Researcher: The surface this antibody Fv covers is a helical stretch and the neighbouring strands of an ABM domain-containing protein from Aerococcus.

The target sequence is: MFVILQKITTEAEHTEDVIKKLGDREIITEQDGFVDMSVLKGEEQEDGKDVIFVIGRWENKDAWAAWEASDKRDQPNDPDKAEIVSMTAGKFDSQVILESK

The starting binder is: VH: DVQLQESGPSLVKPSQTLSLTCSVTGDSVAKKSWSWIRKFPGNRLEYMGYVSYEGNTLYNPSLKSRISITRDTSKNQYYLDLNSVTTEDTATYYCANLRLAYWGQGTLVTVSA VL: DIVLTQSPATLSVTPGNSVSLSCRASQSVVFYLHWYQQKSHESPRLLIKFANDLESGIPSRFSGSGSGTDFTLSINSVETEDFGMYFCQQELTQPYTFGGGTKLEIK

Modeller: Every structure and outcome here is a computed prediction, with nothing measured. Numbering runs sequentially along each chain, not by an antibody scheme. I mark binder residues as heavy or light; the rest belong to the target.

Researcher: How does light V30A + light Q94K fare?

Modeller: Light V30, in CDR-L1, rests against M87 and A89, while light Q94, in CDR-L3, has no stable partner. The pair is expected to enhance affinity, so this mutant becomes the reference, the design that later mutations build on. The alanine touches M87, T88 and A89, and the lysine hydrogen-bonds to the Q75 backbone. Either mutation could be responsible.

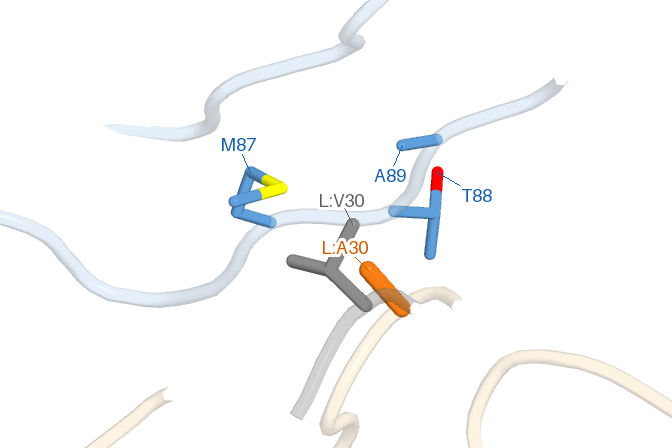
Light V30A beside M87, T88 and A89, with the old side chain gray, the new one orange and target residues blue. These views use one predicted model apiece and draw its polar contacts as dashes; the text follows the consensus of the predictions, so the two can differ.

Researcher: What about light F31H?

Modeller: This CDR-L1 phenylalanine lies against I4, W64, A89, G90 and K91. The modelled interaction gets much weaker. Histidine only grazes A89 and K91, and light F50 and light N52 lose their hydrogen bonds to K91. A smaller, more polar ring probably covers this largely hydrophobic patch poorly.

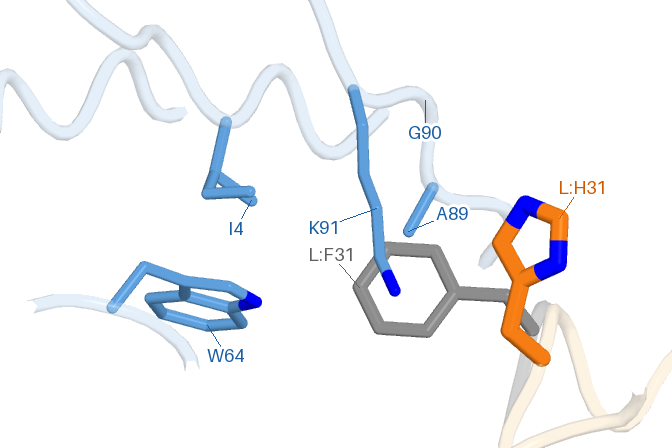
Light F31H with target I4, W64, A89 and K91.

Researcher: And heavy Y50K, in CDR-H2?

Modeller: The tyrosine only brushes D74, Q75 and P76. Replacing it is expected to reduce affinity, although lysine forms a salt bridge with D74. That pairing may not repay the cost of drawing the charges out of water.

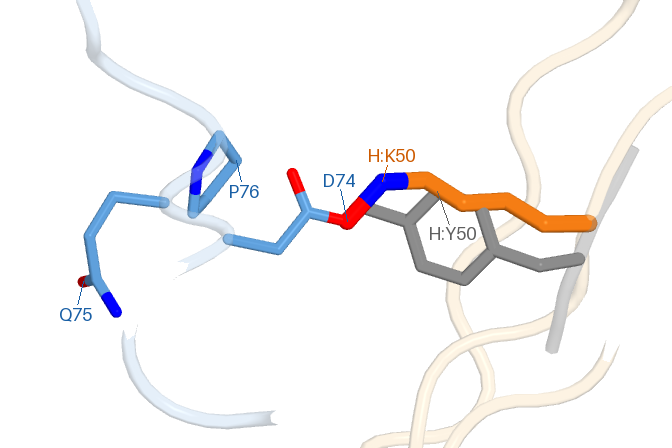
Heavy Y50K near target D74, Q75 and P76.

Researcher: What does light N52D do?

Modeller: The asparagine, in CDR-L2, hydrogen-bonds to K91. The modelled interaction gets stronger, and the mutation joins the reference. Aspartate makes a salt bridge with K91, plausibly a better match for that positive charge, though light A30 slips off M87.

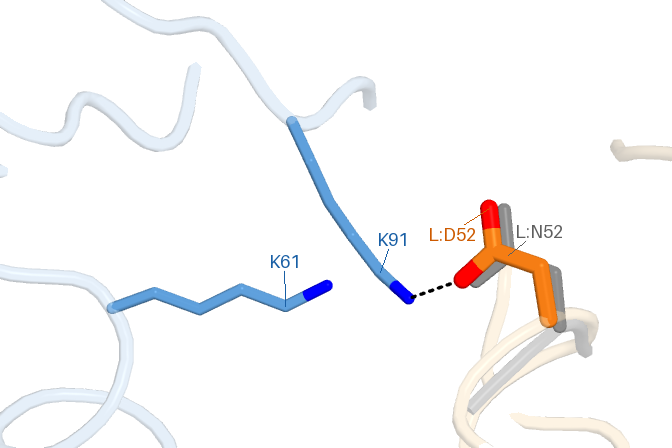
Light N52D with target K61 and K91.

Researcher: How about light F31D + light K94Q?

Modeller: In the reference, light F31 covers I4, W64, A89 and K91, and light K94 now pairs with D74. This mutant is expected to reduce affinity sharply. Aspartate bridges to K91 but sits near the similarly charged E68, while glutamine just skims D74 and K81. Lost hydrophobic contact and charge repulsion are plausible causes, but the mutations' shares cannot be separated.

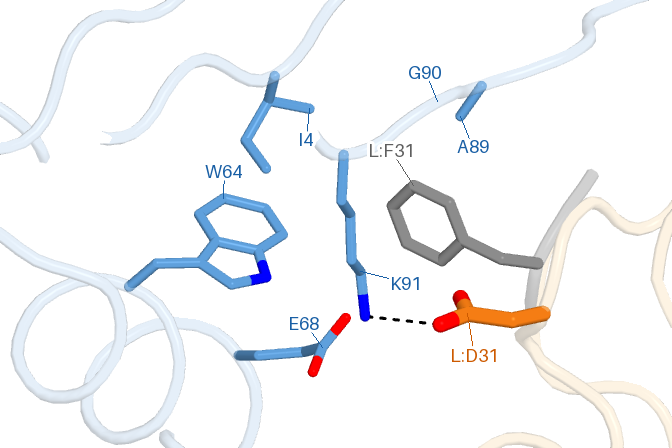
Light F31D among target I4, W64, E68 and K91.

Researcher: What happens with heavy R99N?

Modeller: This CDR-H3 arginine touches A69, hydrogen-bonds to the S70 backbone and pairs with D74, while lying near the positive R73. The modelled interaction gets weaker. Asparagine bonds to the A69 backbone instead, and new contacts from heavy Y50 and heavy L58 do not compensate. It may be too short to hold the same part of the target.

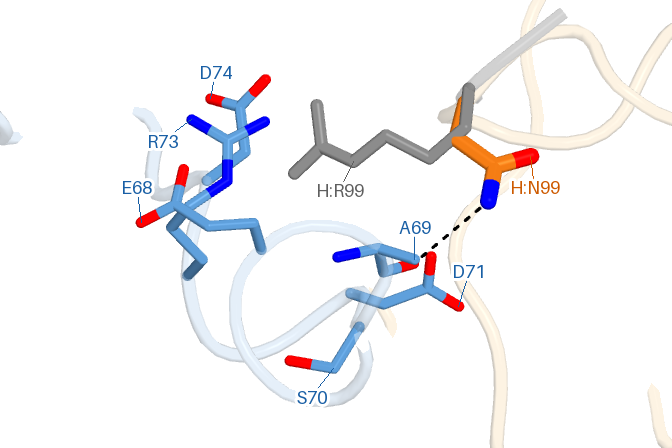
Heavy R99N beside target A69, S70, R73 and D74.

Researcher: And light L92N?

Modeller: The leucine, in CDR-L3, leans on M87. Predicted affinity falls steeply. Asparagine hardly reaches M87, and although light A30 regains that contact, a polar amide probably cannot reproduce leucine's fit against methionine.

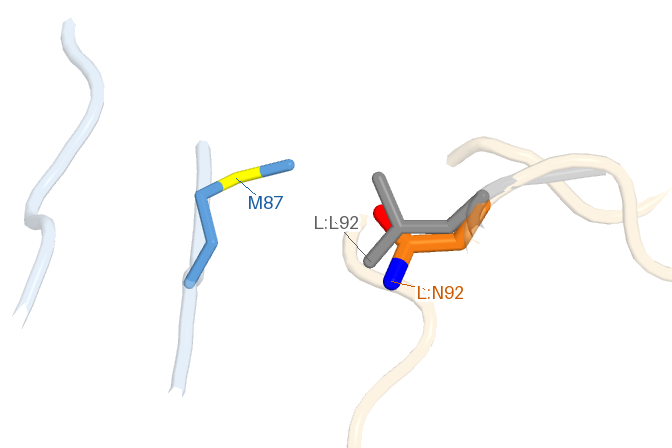
Light L92N next to target M87.

Researcher: What about light L92P?

Modeller: Starting from the same leucine against M87, the modelled interaction gets far weaker. Proline makes no lasting target contact, and light E91 ends up near the negative E68. Besides giving up M87, proline may distort the loop by restricting its backbone.

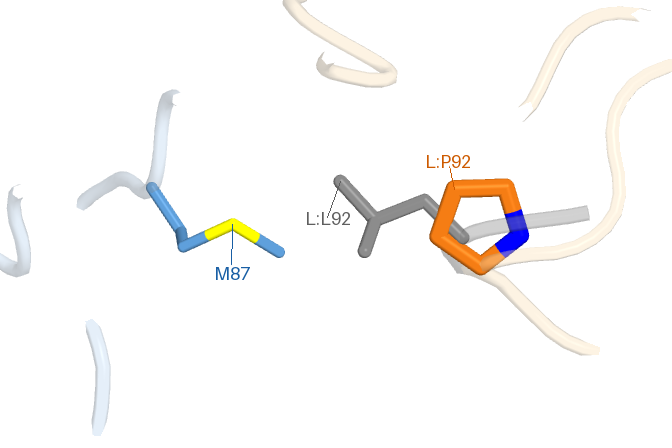
Light L92P next to target M87.

Researcher: How does light Y32N fare?

Modeller: This CDR-L1 tyrosine lies against E68 and R73 and hydrogen-bonds to E68. The mutation is expected to reduce affinity greatly. Asparagine makes only glancing contact with either, suggesting that the position needs the ring's reach and surface.

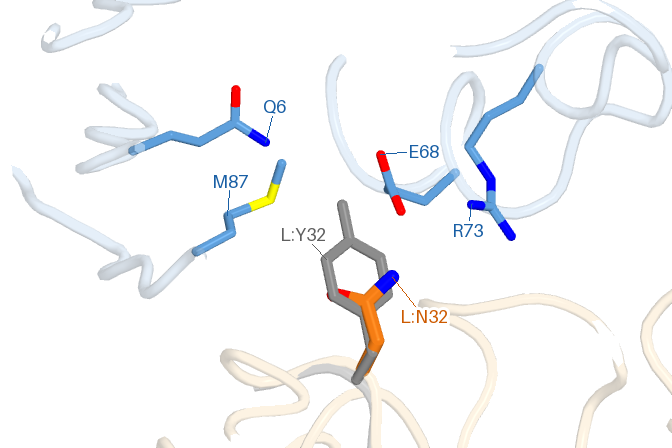
Light Y32N with target Q6, E68, R73 and M87.

Researcher: And light F31W?

Modeller: The phenylalanine sits over I4, W64, A89 and K91. Tryptophan is expected to enhance affinity and is carried into the reference. It keeps those contacts, adds G90 and hydrogen-bonds to E68. Its broad ring and NH group seem to suit a hydrophobic patch with an acidic edge. Elsewhere, heavy Y50 engages D74 and P76, while contacts from heavy R99 to A69, light S28 to M87 and light A30 to T88 disappear.

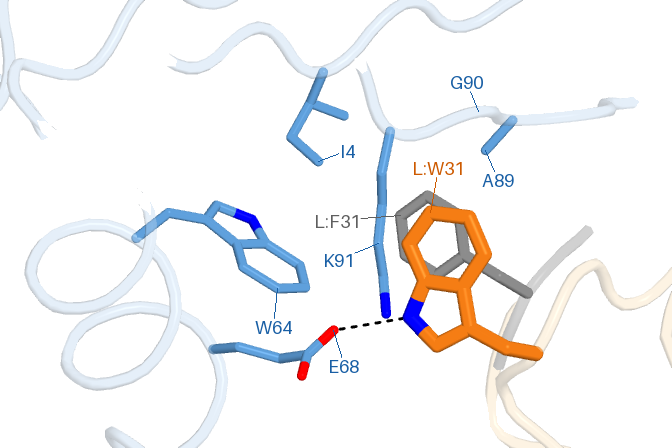
Light F31W among target I4, W64, E68 and K91.

Researcher: What does light T93G do?

Modeller: The threonine, in CDR-L3, rests on K81. Without it, the modelled interaction gets much weaker. Glycine finds no stable partner, and light K94 loses D80, light Q27 loses S86 and heavy Y50 loosens against D74. Added loop flexibility could explain why the losses spread.

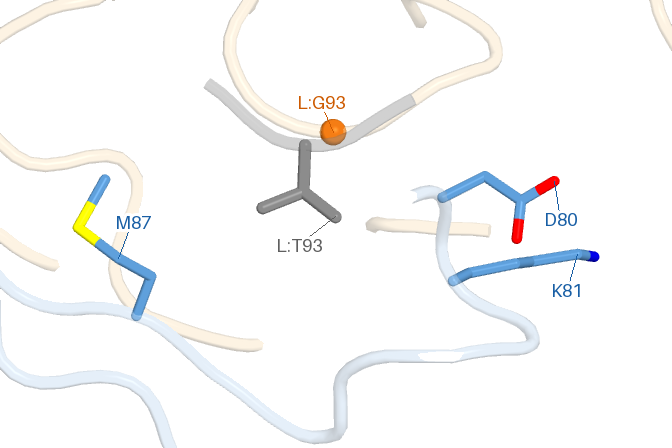
Light T93G near target D80, K81 and M87.

Researcher: How about light W31D?

Modeller: Tryptophan spans I4, W64, A89, G90 and K91 and bonds to E68. A large drop in affinity is predicted. Aspartate offers only a salt bridge with K91, apparently a poor exchange for covering the hydrophobic patch.

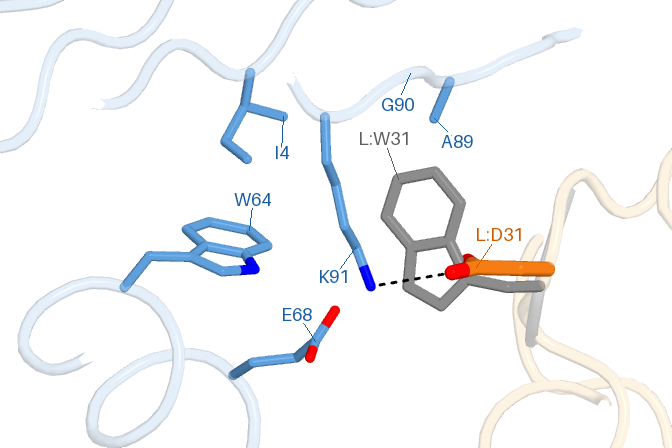
Light W31D with target I4, W64, E68 and K91.

Researcher: What comes of light Y32F + light K94N?

Modeller: Light Y32 bonds to E68 and touches R73. Light K94 now pairs with D78, contacts D80 and hydrogen-bonds to the backbones of Q75 and K81. The modelled interaction gets far weaker. The binder cannot be placed reliably, so there are no new contacts to interpret. Losing the hydroxyl, the positive charge or both might be responsible.

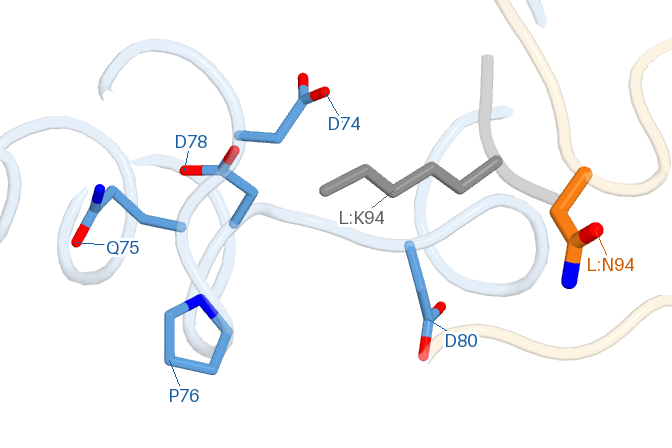
Light K94N near target Q75, D78 and D80.

Researcher: And heavy R99H?

Modeller: The arginine bonds to the S70 backbone and pairs with D74, still close to R73. Predicted affinity is essentially unchanged, and the reference keeps arginine. Histidine preserves the S70 bond and hydrogen-bonds to R73. Relief from repulsion may offset the lost salt bridge, and the S70 bond may be what asparagine lacks.

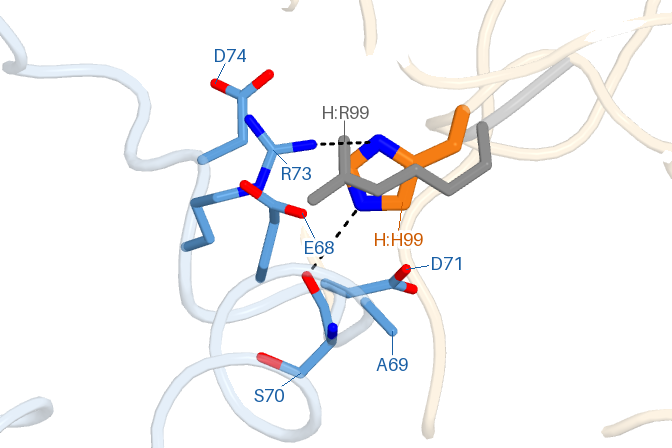
Heavy R99H beside target S70, R73 and D74.

Researcher: What about heavy L98I + light F50Y?

Modeller: Heavy L98, in CDR-H3, touches D71 and D74, and light F50, in CDR-L2, touches E68. Together the mutations are expected to reduce affinity substantially. Both new residues keep those contacts, and the tyrosine adds a hydrogen bond to the E68 backbone, so the local contacts do not explain it. Heavy Y50 does lose D74 and P76, which may contribute.

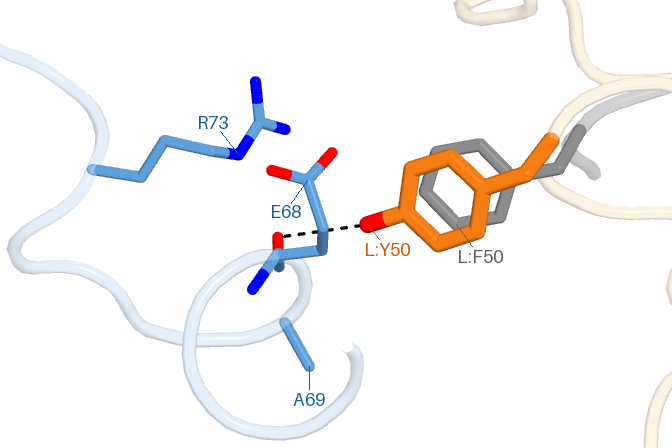
Light F50Y with target E68, A69 and R73.

Researcher: How does heavy L98H + light P95W fare?

Modeller: The leucine lies against D71 and D74, while the CDR-L3 proline merely brushes K81. The modelled interaction gets much weaker. Histidine only skims D71 and Q75, tryptophan finds no consistent partner, and heavy Y50 lets go of D74. Poorer packing or an altered loop shape could be at work, and neither mutation can be singled out.

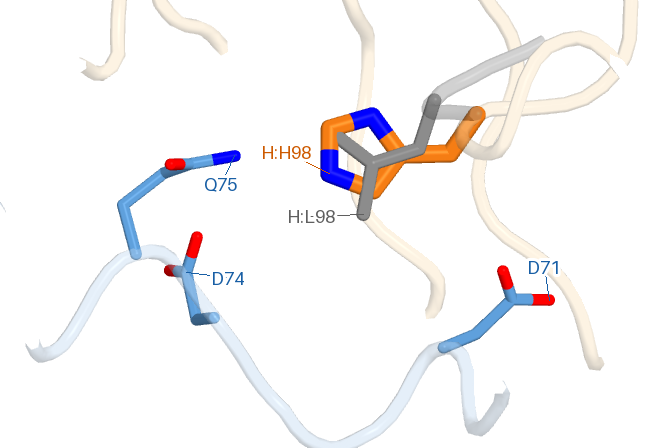
Heavy L98H near target D71, D74 and Q75.

Researcher: And heavy L58I + light E91I?

Modeller: Heavy L58, in CDR-H2, contacts P76. Light E91, in CDR-L3, forms a salt bridge with R73 despite the nearby negative D74. Expected affinity drops sharply, and no trustworthy arrangement of the complex emerges. Removing the partner of R73 is a plausible cause, but the heavy mutation could matter too.

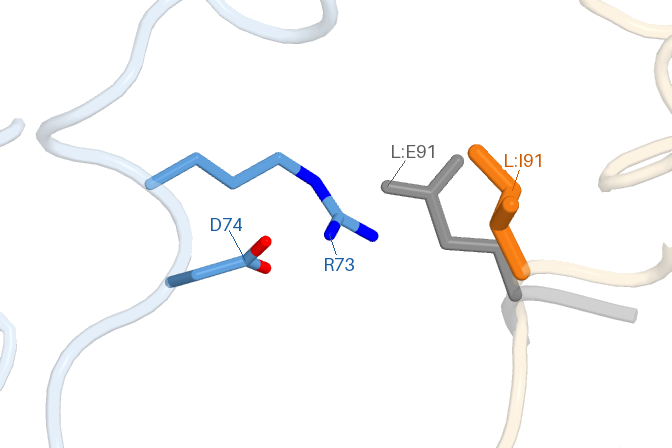
Light E91I beside target R73 and D74.

Researcher: What does light L92V do?

Modeller: The leucine still rests against M87. Valine is expected to reduce affinity greatly. It also touches M87, so that contact alone does not explain the result. Heavy Y50 loosens against D74, and heavy S52 and heavy N56 lose P76, hinting that leucine's exact shape helps seat the whole Fv.

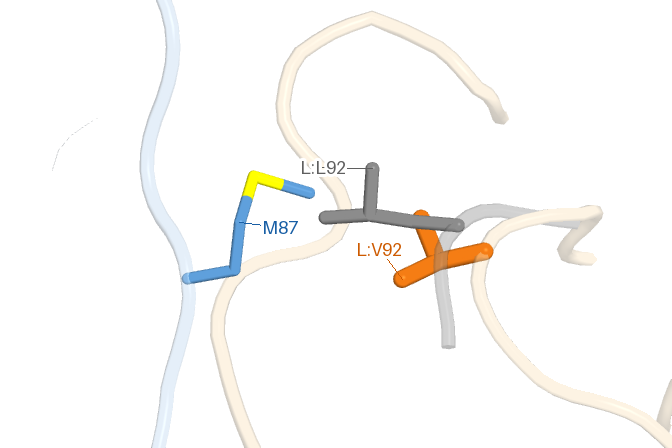
Light L92V next to target M87.

Researcher: Which design comes out best overall?

Modeller: The one carrying light V30A + light F31W + light N52D + light Q94K, with the heavy chain unchanged. Its modelled interaction is far stronger than the starting design's, and its interface is predicted with confidence.

Its sequence is: VH: DVQLQESGPSLVKPSQTLSLTCSVTGDSVAKKSWSWIRKFPGNRLEYMGYVSYEGNTLYNPSLKSRISITRDTSKNQYYLDLNSVTTEDTATYYCANLRLAYWGQGTLVTVSA VL: DIVLTQSPATLSVTPGNSVSLSCRASQSVAWYLHWYQQKSHESPRLLIKFADDLESGIPSRFSGSGSGTDFTLSINSVETEDFGMYFCQQELTKPYTFGGGTKLEIK

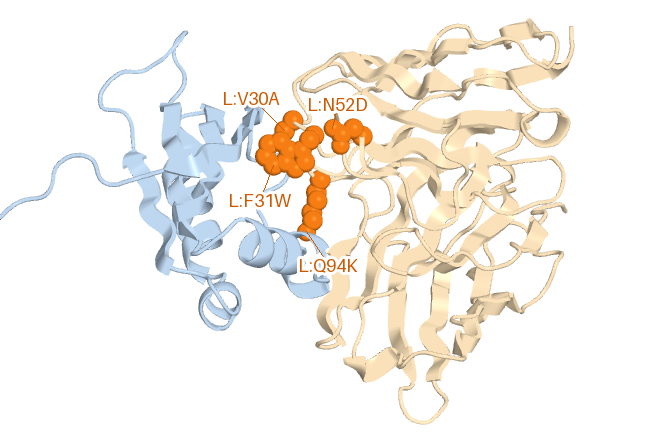
The whole final complex, with the target pale blue, the binder pale orange and side chains that differ from the start as orange spheres.

Researcher: So what does this target want from a binder?

Modeller: The predictions favor a large aromatic at light 31, best of those tried being tryptophan, to cover I4, W64 and A89 while bonding to E68. They also favor tyrosine at light 32 against E68 and R73, leucine specifically at light 92 against M87, and threonine at light 93 against K81.

Lysine at light 94, facing the acidic loop around D78, and glutamate at light 91, facing R73, look useful, though that evidence comes from paired mutations. Aspartate at light 52 is favored too, but its K91 salt bridge is not a steady feature of the final model.

On the heavy chain, the predictions favor tyrosine at 50 over D74 and P76, and arginine or histidine at 99 to reach the S70 backbone. Leucine at heavy 98 is probably worth keeping, again judging from paired mutations.

They argue against trading aromatic or hydrophobic contacts for small polar side chains or a lone salt bridge, and against proline at light 92 or glycine at light 93. Even a conservative substitution that preserves its own contact can cost much of the predicted affinity.